Engineer: The target is an IrrE N-terminal-like domain-containing protein from Cytophagales: MFSLFRSKSAAVDTALVDQLIAFVRGTGLEVREAPTPADTFLPGLLIEQGQLVVDRRRLRYPGDILHEAGHLAVVPAAERAGLGSNIAHYRTESEAQGDEIAAQLWSYAAILAIGLPATVVFHSEGYHGHSEWLTGSYASGVYPGLPLLVWMGLTTAESFPQMTRWLRA

The starting binder is a nanobody, numbered sequentially rather than by an antibody scheme: EVQLVESGGGLVQTGDSLRLSCAASGSTSFLYAYAWFRQAPGKQRELVARVRRPGSIDYADFAKVRFTISRDTAKQTVYLQMSSLRPEDTAVYYCAVRLSLNKYWGQGTQVTVSS

Predicted complex (target, then binder):
Amino acid sequence: MFSLFRSKSAAVDTALVDQLIAFVRGTGLEVREAPTPADTFLPGLLIEQGQLVVDRRRLRYPGDILHEAGHLAVVPAAERAGLGSNIAHYRTESEAQGDEIAAQLWSYAAILAIGLPATVVFHSEGYHGHSEWLTGSYASGVYPGLPLLVWMGLTTAESFPQMTRWLRA
Amino acid sequence: EVQLVESGGGLVQTGDSLRLSCAASGSTSFLYAYAWFRQAPGKQRELVARVRRPGSIDYADFAKVRFTISRDTAKQTVYLQMSSLRPEDTAVYYCAVRLSLNKYWGQGTQVTVSS
């Protein structure tokens, strides 16, 4: 009976987190499970030296694992290993805007490849917000950011949401 | 260029309330995590509150009851409503945001709570 293993903090689904971590490792990204500071921008998640650090005790939103993996995936490989907590501006602002929309679409392809509902990554939280617009677009076959993923060499317009590569070279 | 401007700090008395504002300008459409941090003299910077899209909110333990973070997406502004202020809340309060992996910090606004 797995209810004995749920922590009193946030009831994080261990099986879901295992699935997400396994997928990210399967792409070639490094994932470490280790304590994170209490003051990370996303609870229980940190990027260090191009690796994703996951702290299950602090993690509140398992789908953020895929979103952060997407950010690592869409950065050029030569720049990826240097990503971490002490660099305020690693990419130009224009590059970072493209990275954000590309990472969102990447995480959509990832959740479909895993075979889980898109709501794992794209919560509708009740603001008229960007997230609900994106999931509505994706569900109708409209993919903001697809030209970026194609330009990065990760997919084709014809094959998406099937990816040909998960990590930008 | 993303820029953050904090305002609303000042000198107040124990028990007072104060509302801090953080206005973001520049490429704000893809900002997805806003946070307030504070740094008292001689202490390390610490998280006060954060809001991520779409509406997830986390508070440090000291802030849970007395402080409220909120955002006005039309104005690209994040607020920190502070109530029942205490001398230990005296600090420089910083707004911070993320755009992809880039982190942007405001200049900070001083809050001083006198006994």

Where do they meet?

Analyst: The site combines target helices, carrying Asp64, Glu68, His71 and Glu93, with loops around Phe41, Tyr61, His89 and Tyr127. All three binder CDRs and some framework residues take part. Structures and binding changes alike come from computational prediction, not measurement.

Engineer: The first trial is I57T in CDR2, where Ile57 only grazes target Tyr61. Does the variant bind more tightly or more loosely than the start?

Analyst: More tightly, by prediction, so it becomes the current lead. Thr57 hydrogen-bonds to Tyr61 through its backbone, so the smaller side chain may help indirectly, by letting the main chain settle.

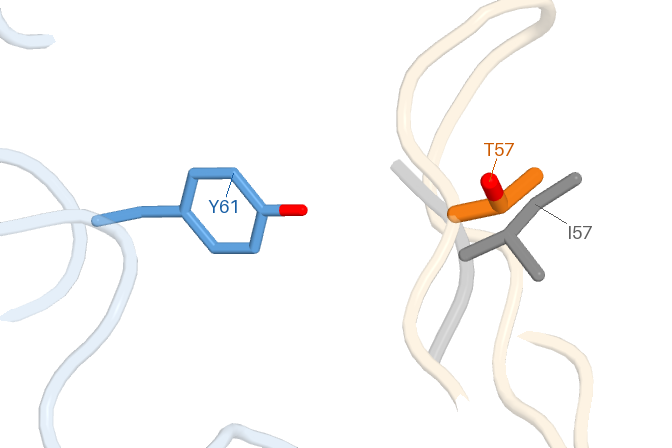
I57T beside target Tyr61, with the old side chain gray, the new one orange and target residues blue. Dashes in these pictures mark polar contacts in a single prediction; a bond that most other predictions lack is treated as absent in the text.

Engineer: In CDR3, Leu99 rests against target Ala96 and Gln97. Is L99R predicted to strengthen or weaken binding?

Analyst: Neither; predicted binding stays about the same, and leucine stays. Arginine keeps those contacts and adds a salt bridge to target Glu93, but binder Val2 and Ser27 lose their hydrogen bonds to that glutamate, perhaps cancelling the benefit.

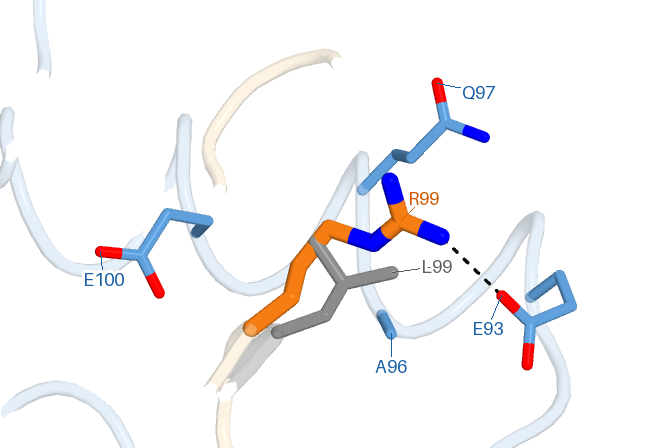
L99R with target Glu93, Ala96, Gln97 and Glu100.

Engineer: Gly55 in CDR2 brushes target Glu125. Gain, loss or no change from G55V?

Analyst: A predicted loss. Valine lies against target Glu125 and Gly126, so the contacts don't explain it. Its branching close to the backbone may suit this loop poorly.

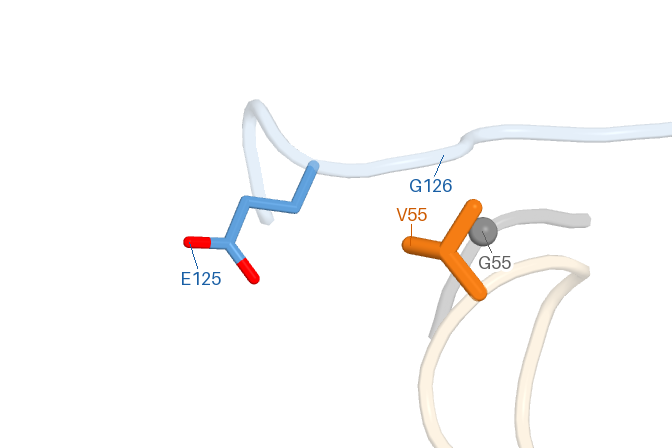
G55V with target Glu125 and Gly126.

Engineer: Nearby, binder Arg53 has only marginal contact with target Gln104 and Ser131. Tell me whether R53F leaves binding better or worse.

Analyst: Worse, in the model. Phenylalanine meets target His130, while binder Arg50 loses a hydrogen bond to the backbone of target Ala38. The ring may not repay that disturbance.

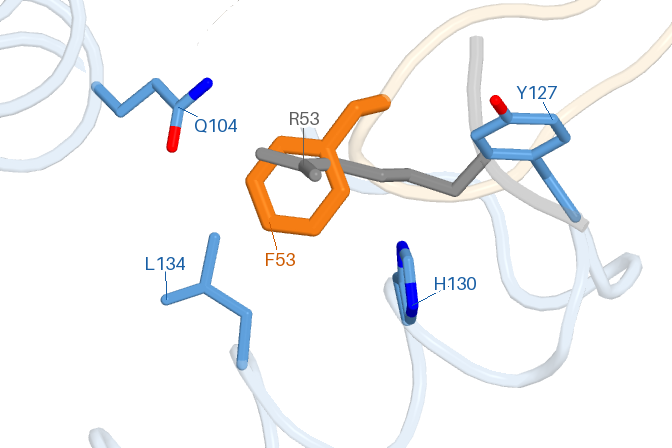
R53F, with the old binder overlaid on the new pose, near target Gln104, Tyr127, His130 and Leu134.

Engineer: Ser29 in CDR1 has no consistent partner, while Tyr104 in CDR3 leans on target His89 and hydrogen-bonds to Glu93. Can S29T/Y104D out-bind the current lead?

Analyst: No, it is predicted to fall short. Thr29 finds no partner either. Asp104 hydrogen-bonds to His89 but gives up the ring packing and the Glu93 bond. That could be the cost, though this trial cannot separate the mutations.

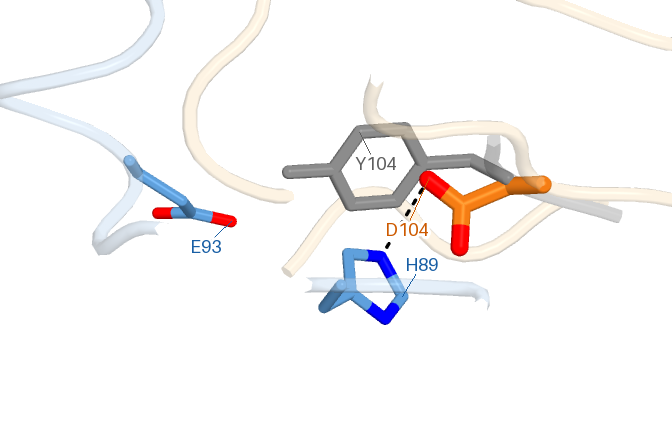
Y104D with target His89 and Glu93.

Engineer: Val97 in CDR3 scarcely reaches target Phe41. How does V97I alter the interaction?

Analyst: It leaves the computed interaction essentially unaltered, so valine stays. Isoleucine also just skims Phe41, and its extra carbon apparently adds little.

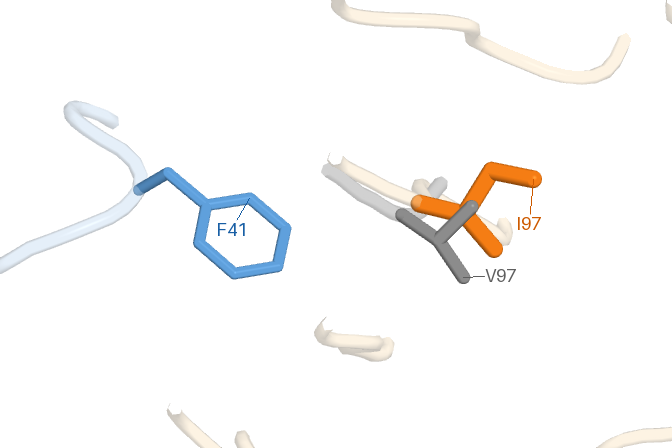
V97I beside target Phe41.

Engineer: Binder Leu101 nestles among target Ile47, His71, Leu83 and Tyr90. Binder Lys103 lies against target Phe41, its backbone hydrogen-bonding to Ala88 and His89. Does L101I/K103Q bind more tightly or more loosely?

Analyst: Far more loosely, by prediction. Ile101 retains only Ile47 and Leu83, and Gln103 keeps Phe41 but loses both backbone bonds. CDR3 may be seated less well, through either mutation or both.

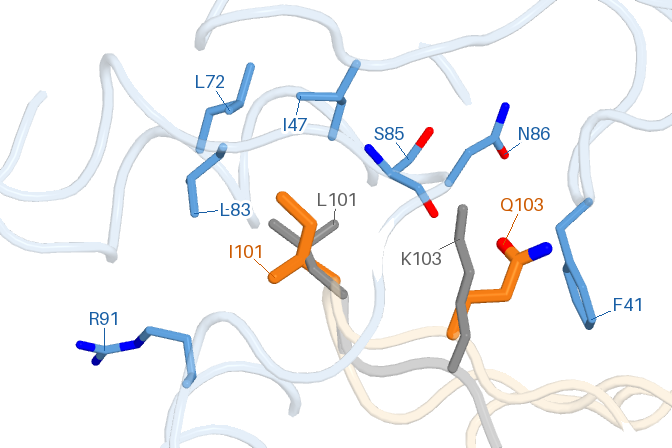
L101I/K103Q with target residues including Phe41, Ile47, Leu83 and Ser85.

Engineer: Binder Ala96, at the base of CDR3, touches target Phe41. Is A96N expected to strengthen or weaken binding?

Analyst: Expected to weaken it. Asparagine hardly engages Phe41. A small nonpolar methyl probably fits against that ring better than a larger, polar amide.

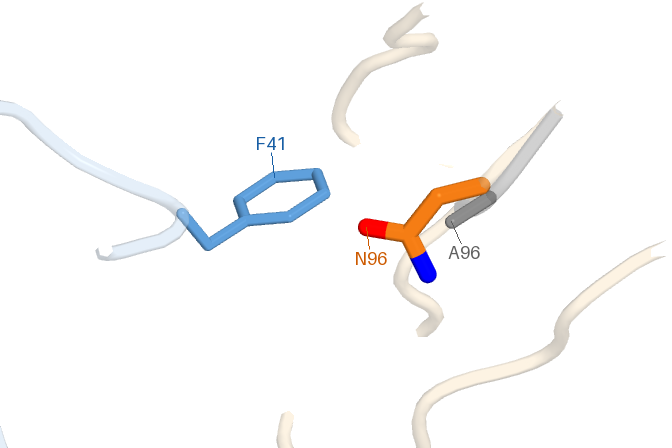
A96N beside target Phe41.

Engineer: Ser100 in CDR3 hydrogen-bonds to target His71, touches target Ala96 and bonds through its backbone to target Glu100. Gain, loss or no change from S100N?

Analyst: A large predicted loss. Asparagine keeps those contacts and even adds a hydrogen bond to target Asp99, although binder Ala96 leaves target Phe41. The contacts don't explain so large a drop; the position may simply be too cramped for an amide.

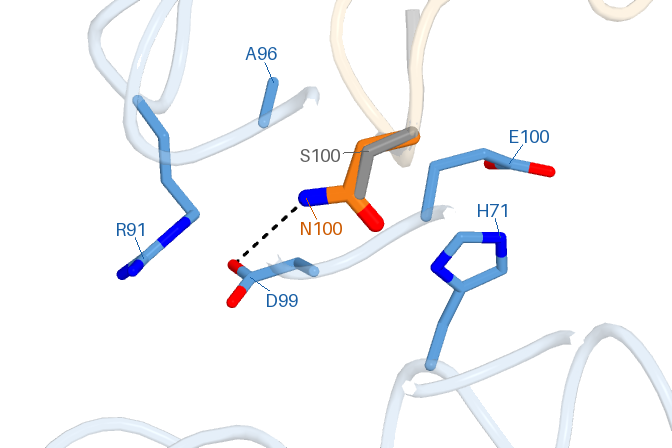
S100N with target His71, Arg91, Ala96, Asp99 and Glu100.

Engineer: Next is Y104D alone, replacing the tyrosine that meets target His89 and Glu93. Is binding better or worse than in the current lead?

Analyst: Far worse, as modelled. Aspartate again hydrogen-bonds to His89, and binder Lys103 loses its backbone bond to that histidine. Removing the ring and placing a negative charge near Glu93 probably both hurt. This mutation is enough to account for the S29T/Y104D loss.

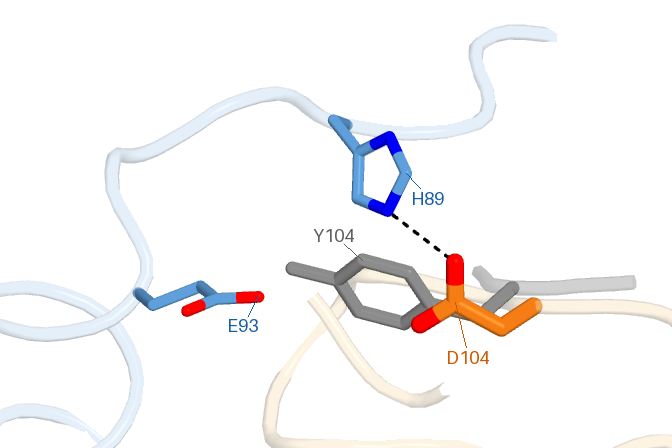
Y104D alone, with target His89 and Glu93.

Engineer: Back to binder Lys103, which contacts target Phe41, Ala88 and His89. Can K103R out-bind the current lead?

Analyst: No, its predicted binding falls short. Arginine preserves the charge and all those contacts, while binder Thr57 loses its bond to target Tyr61. Nothing local clearly explains the result.

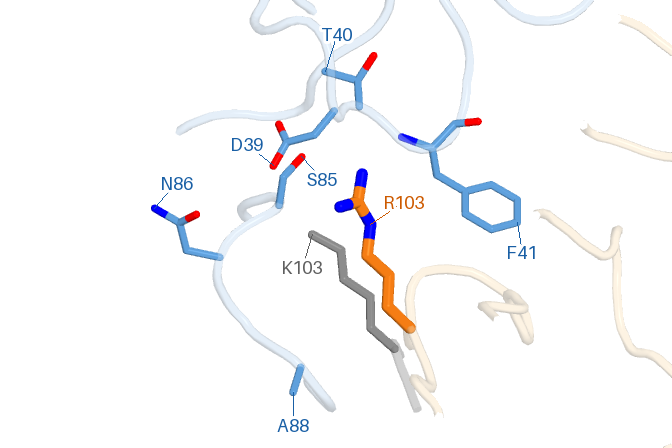
K103R with target residues including Asp39, Phe41, Ser85 and Ala88.

Engineer: How does L101I alone alter the interaction, given leucine's contacts with target Ile47, His71, Leu83 and Tyr90?

Analyst: The predicted interaction is about the same, so leucine stays. Isoleucine trades target Ile47 for Arg91, and the pocket seems to accept either hydrophobic shape. That points to K103Q, or the combination, as the source of the L101I/K103Q loss.

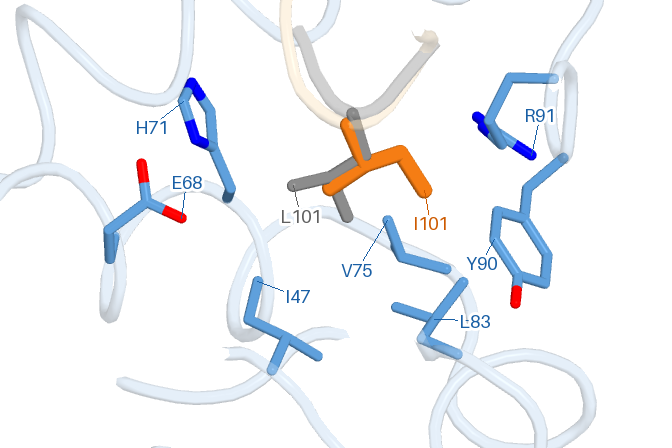
L101I with target residues including Ile47, His71, Leu83, Tyr90 and Arg91.

Engineer: Y104Q replaces the tyrosine contacting target His89 and Glu93 with a neutral amide. Tighter or looser?

Analyst: Looser, by prediction. Glutamine still lies against His89 but lacks the Glu93 bond. Since an uncharged replacement also loses ground, tyrosine's ring and reach probably matter in themselves.

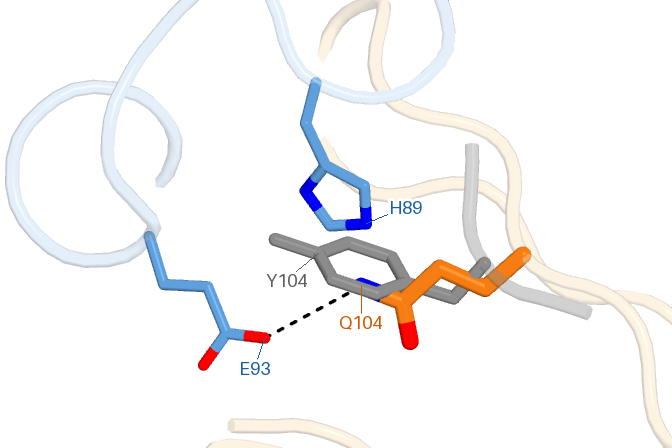
Y104Q with target His89 and Glu93.

Engineer: Asp58 in CDR2 forms a salt bridge with target Arg60. Is D58Y predicted to strengthen or weaken binding?

Analyst: Predicted to strengthen it, and it joins I57T in the current lead. Tyr58 settles against target Pro43. In the binder framework, Phe37 gains contact with target Phe41, and Arg45 forms a salt bridge with target Asp39. Aromatic rings pack well on proline, and together these gains may outweigh the lost charge pair.

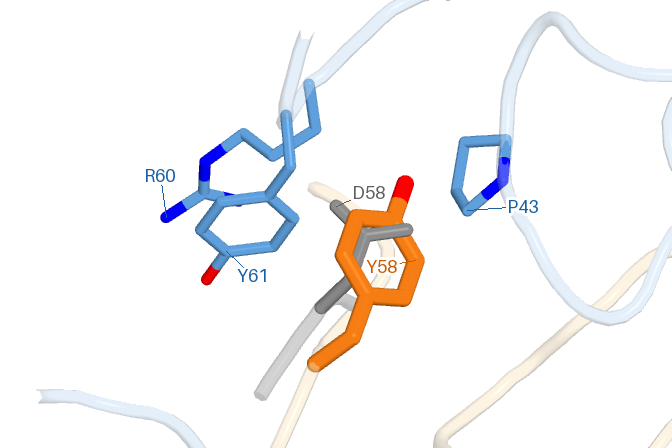
D58Y with target Pro43, Arg60 and Tyr61.

Engineer: Also in CDR2, Pro54 rests on target His130 and Gly55 grazes target Gly126. Gain, loss or no change from P54F/G55Y?

Analyst: A predicted gain, and both enter the current lead. Phe54 fits among target Gln104, His130, Ser131, Trp133 and Leu134. Tyr55 contacts target His67, Phe122 and His123, hydrogen-bonds to His67, and pairs backbones with Tyr127. The rings plausibly cover a partly aromatic surface that the small residues left open. CDR1 contacts shift too, and neither mutation can be credited alone.

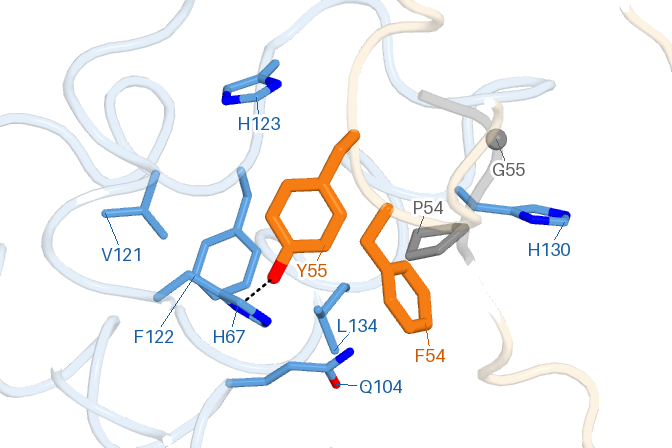
P54F/G55Y, with the old binder overlaid on the new pose, near target His67, Gln104, Phe122, His123, His130 and Leu134.

Engineer: Which design is best overall?

Analyst: The one carrying P54F/G55Y/I57T/D58Y, with a confidently modelled interface and far better predicted binding than the start: EVQLVESGGGLVQTGDSLRLSCAASGSTSFLYAYAWFRQAPGKQRELVARVRRFYSTYYADFAKVRFTISRDTAKQTVYLQMSSLRPEDTAVYYCAVRLSLNKYWGQGTQVTVSS

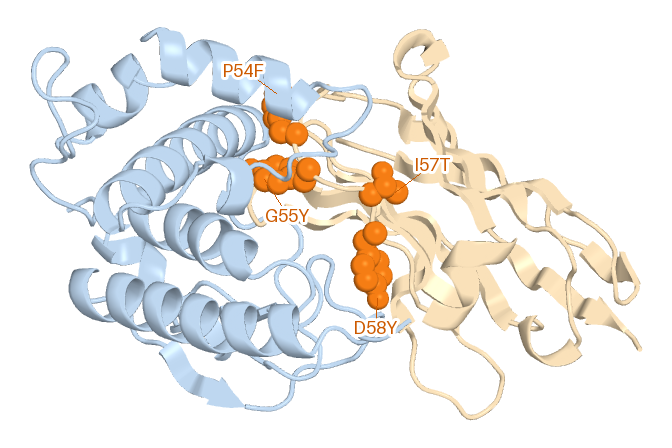
The whole final complex, with the target pale blue, the binder pale orange and the P54F/G55Y/I57T/D58Y side chains as orange spheres.

Engineer: What does this target want from a binder?

Analyst: The predictions favor aromatic packing at particular CDR2 positions: Phe54 and Tyr55 together against the target surface around His67, Phe122 and Trp133, and Tyr58 against target Pro43. They also favor threonine at 57, though its backbone bond does not persist in the final design. Bulk alone is not enough, since R53F and G55V both lower predicted binding. Binder Arg52 and Arg98 form salt bridges with target Asp64 and Glu68 in both the starting and final designs, but no trial tests them.

In CDR3, the predictions favor keeping the existing fit: small Ala96 against target Phe41, compact Ser100 at target His71, leucine or isoleucine at 101, Lys103 along the target's Ala88 loop, and aromatic Tyr104 on target His89. They argue against asparagine at binder positions 96 and 100, arginine and possibly glutamine at 103, and glutamine or especially aspartate at 104.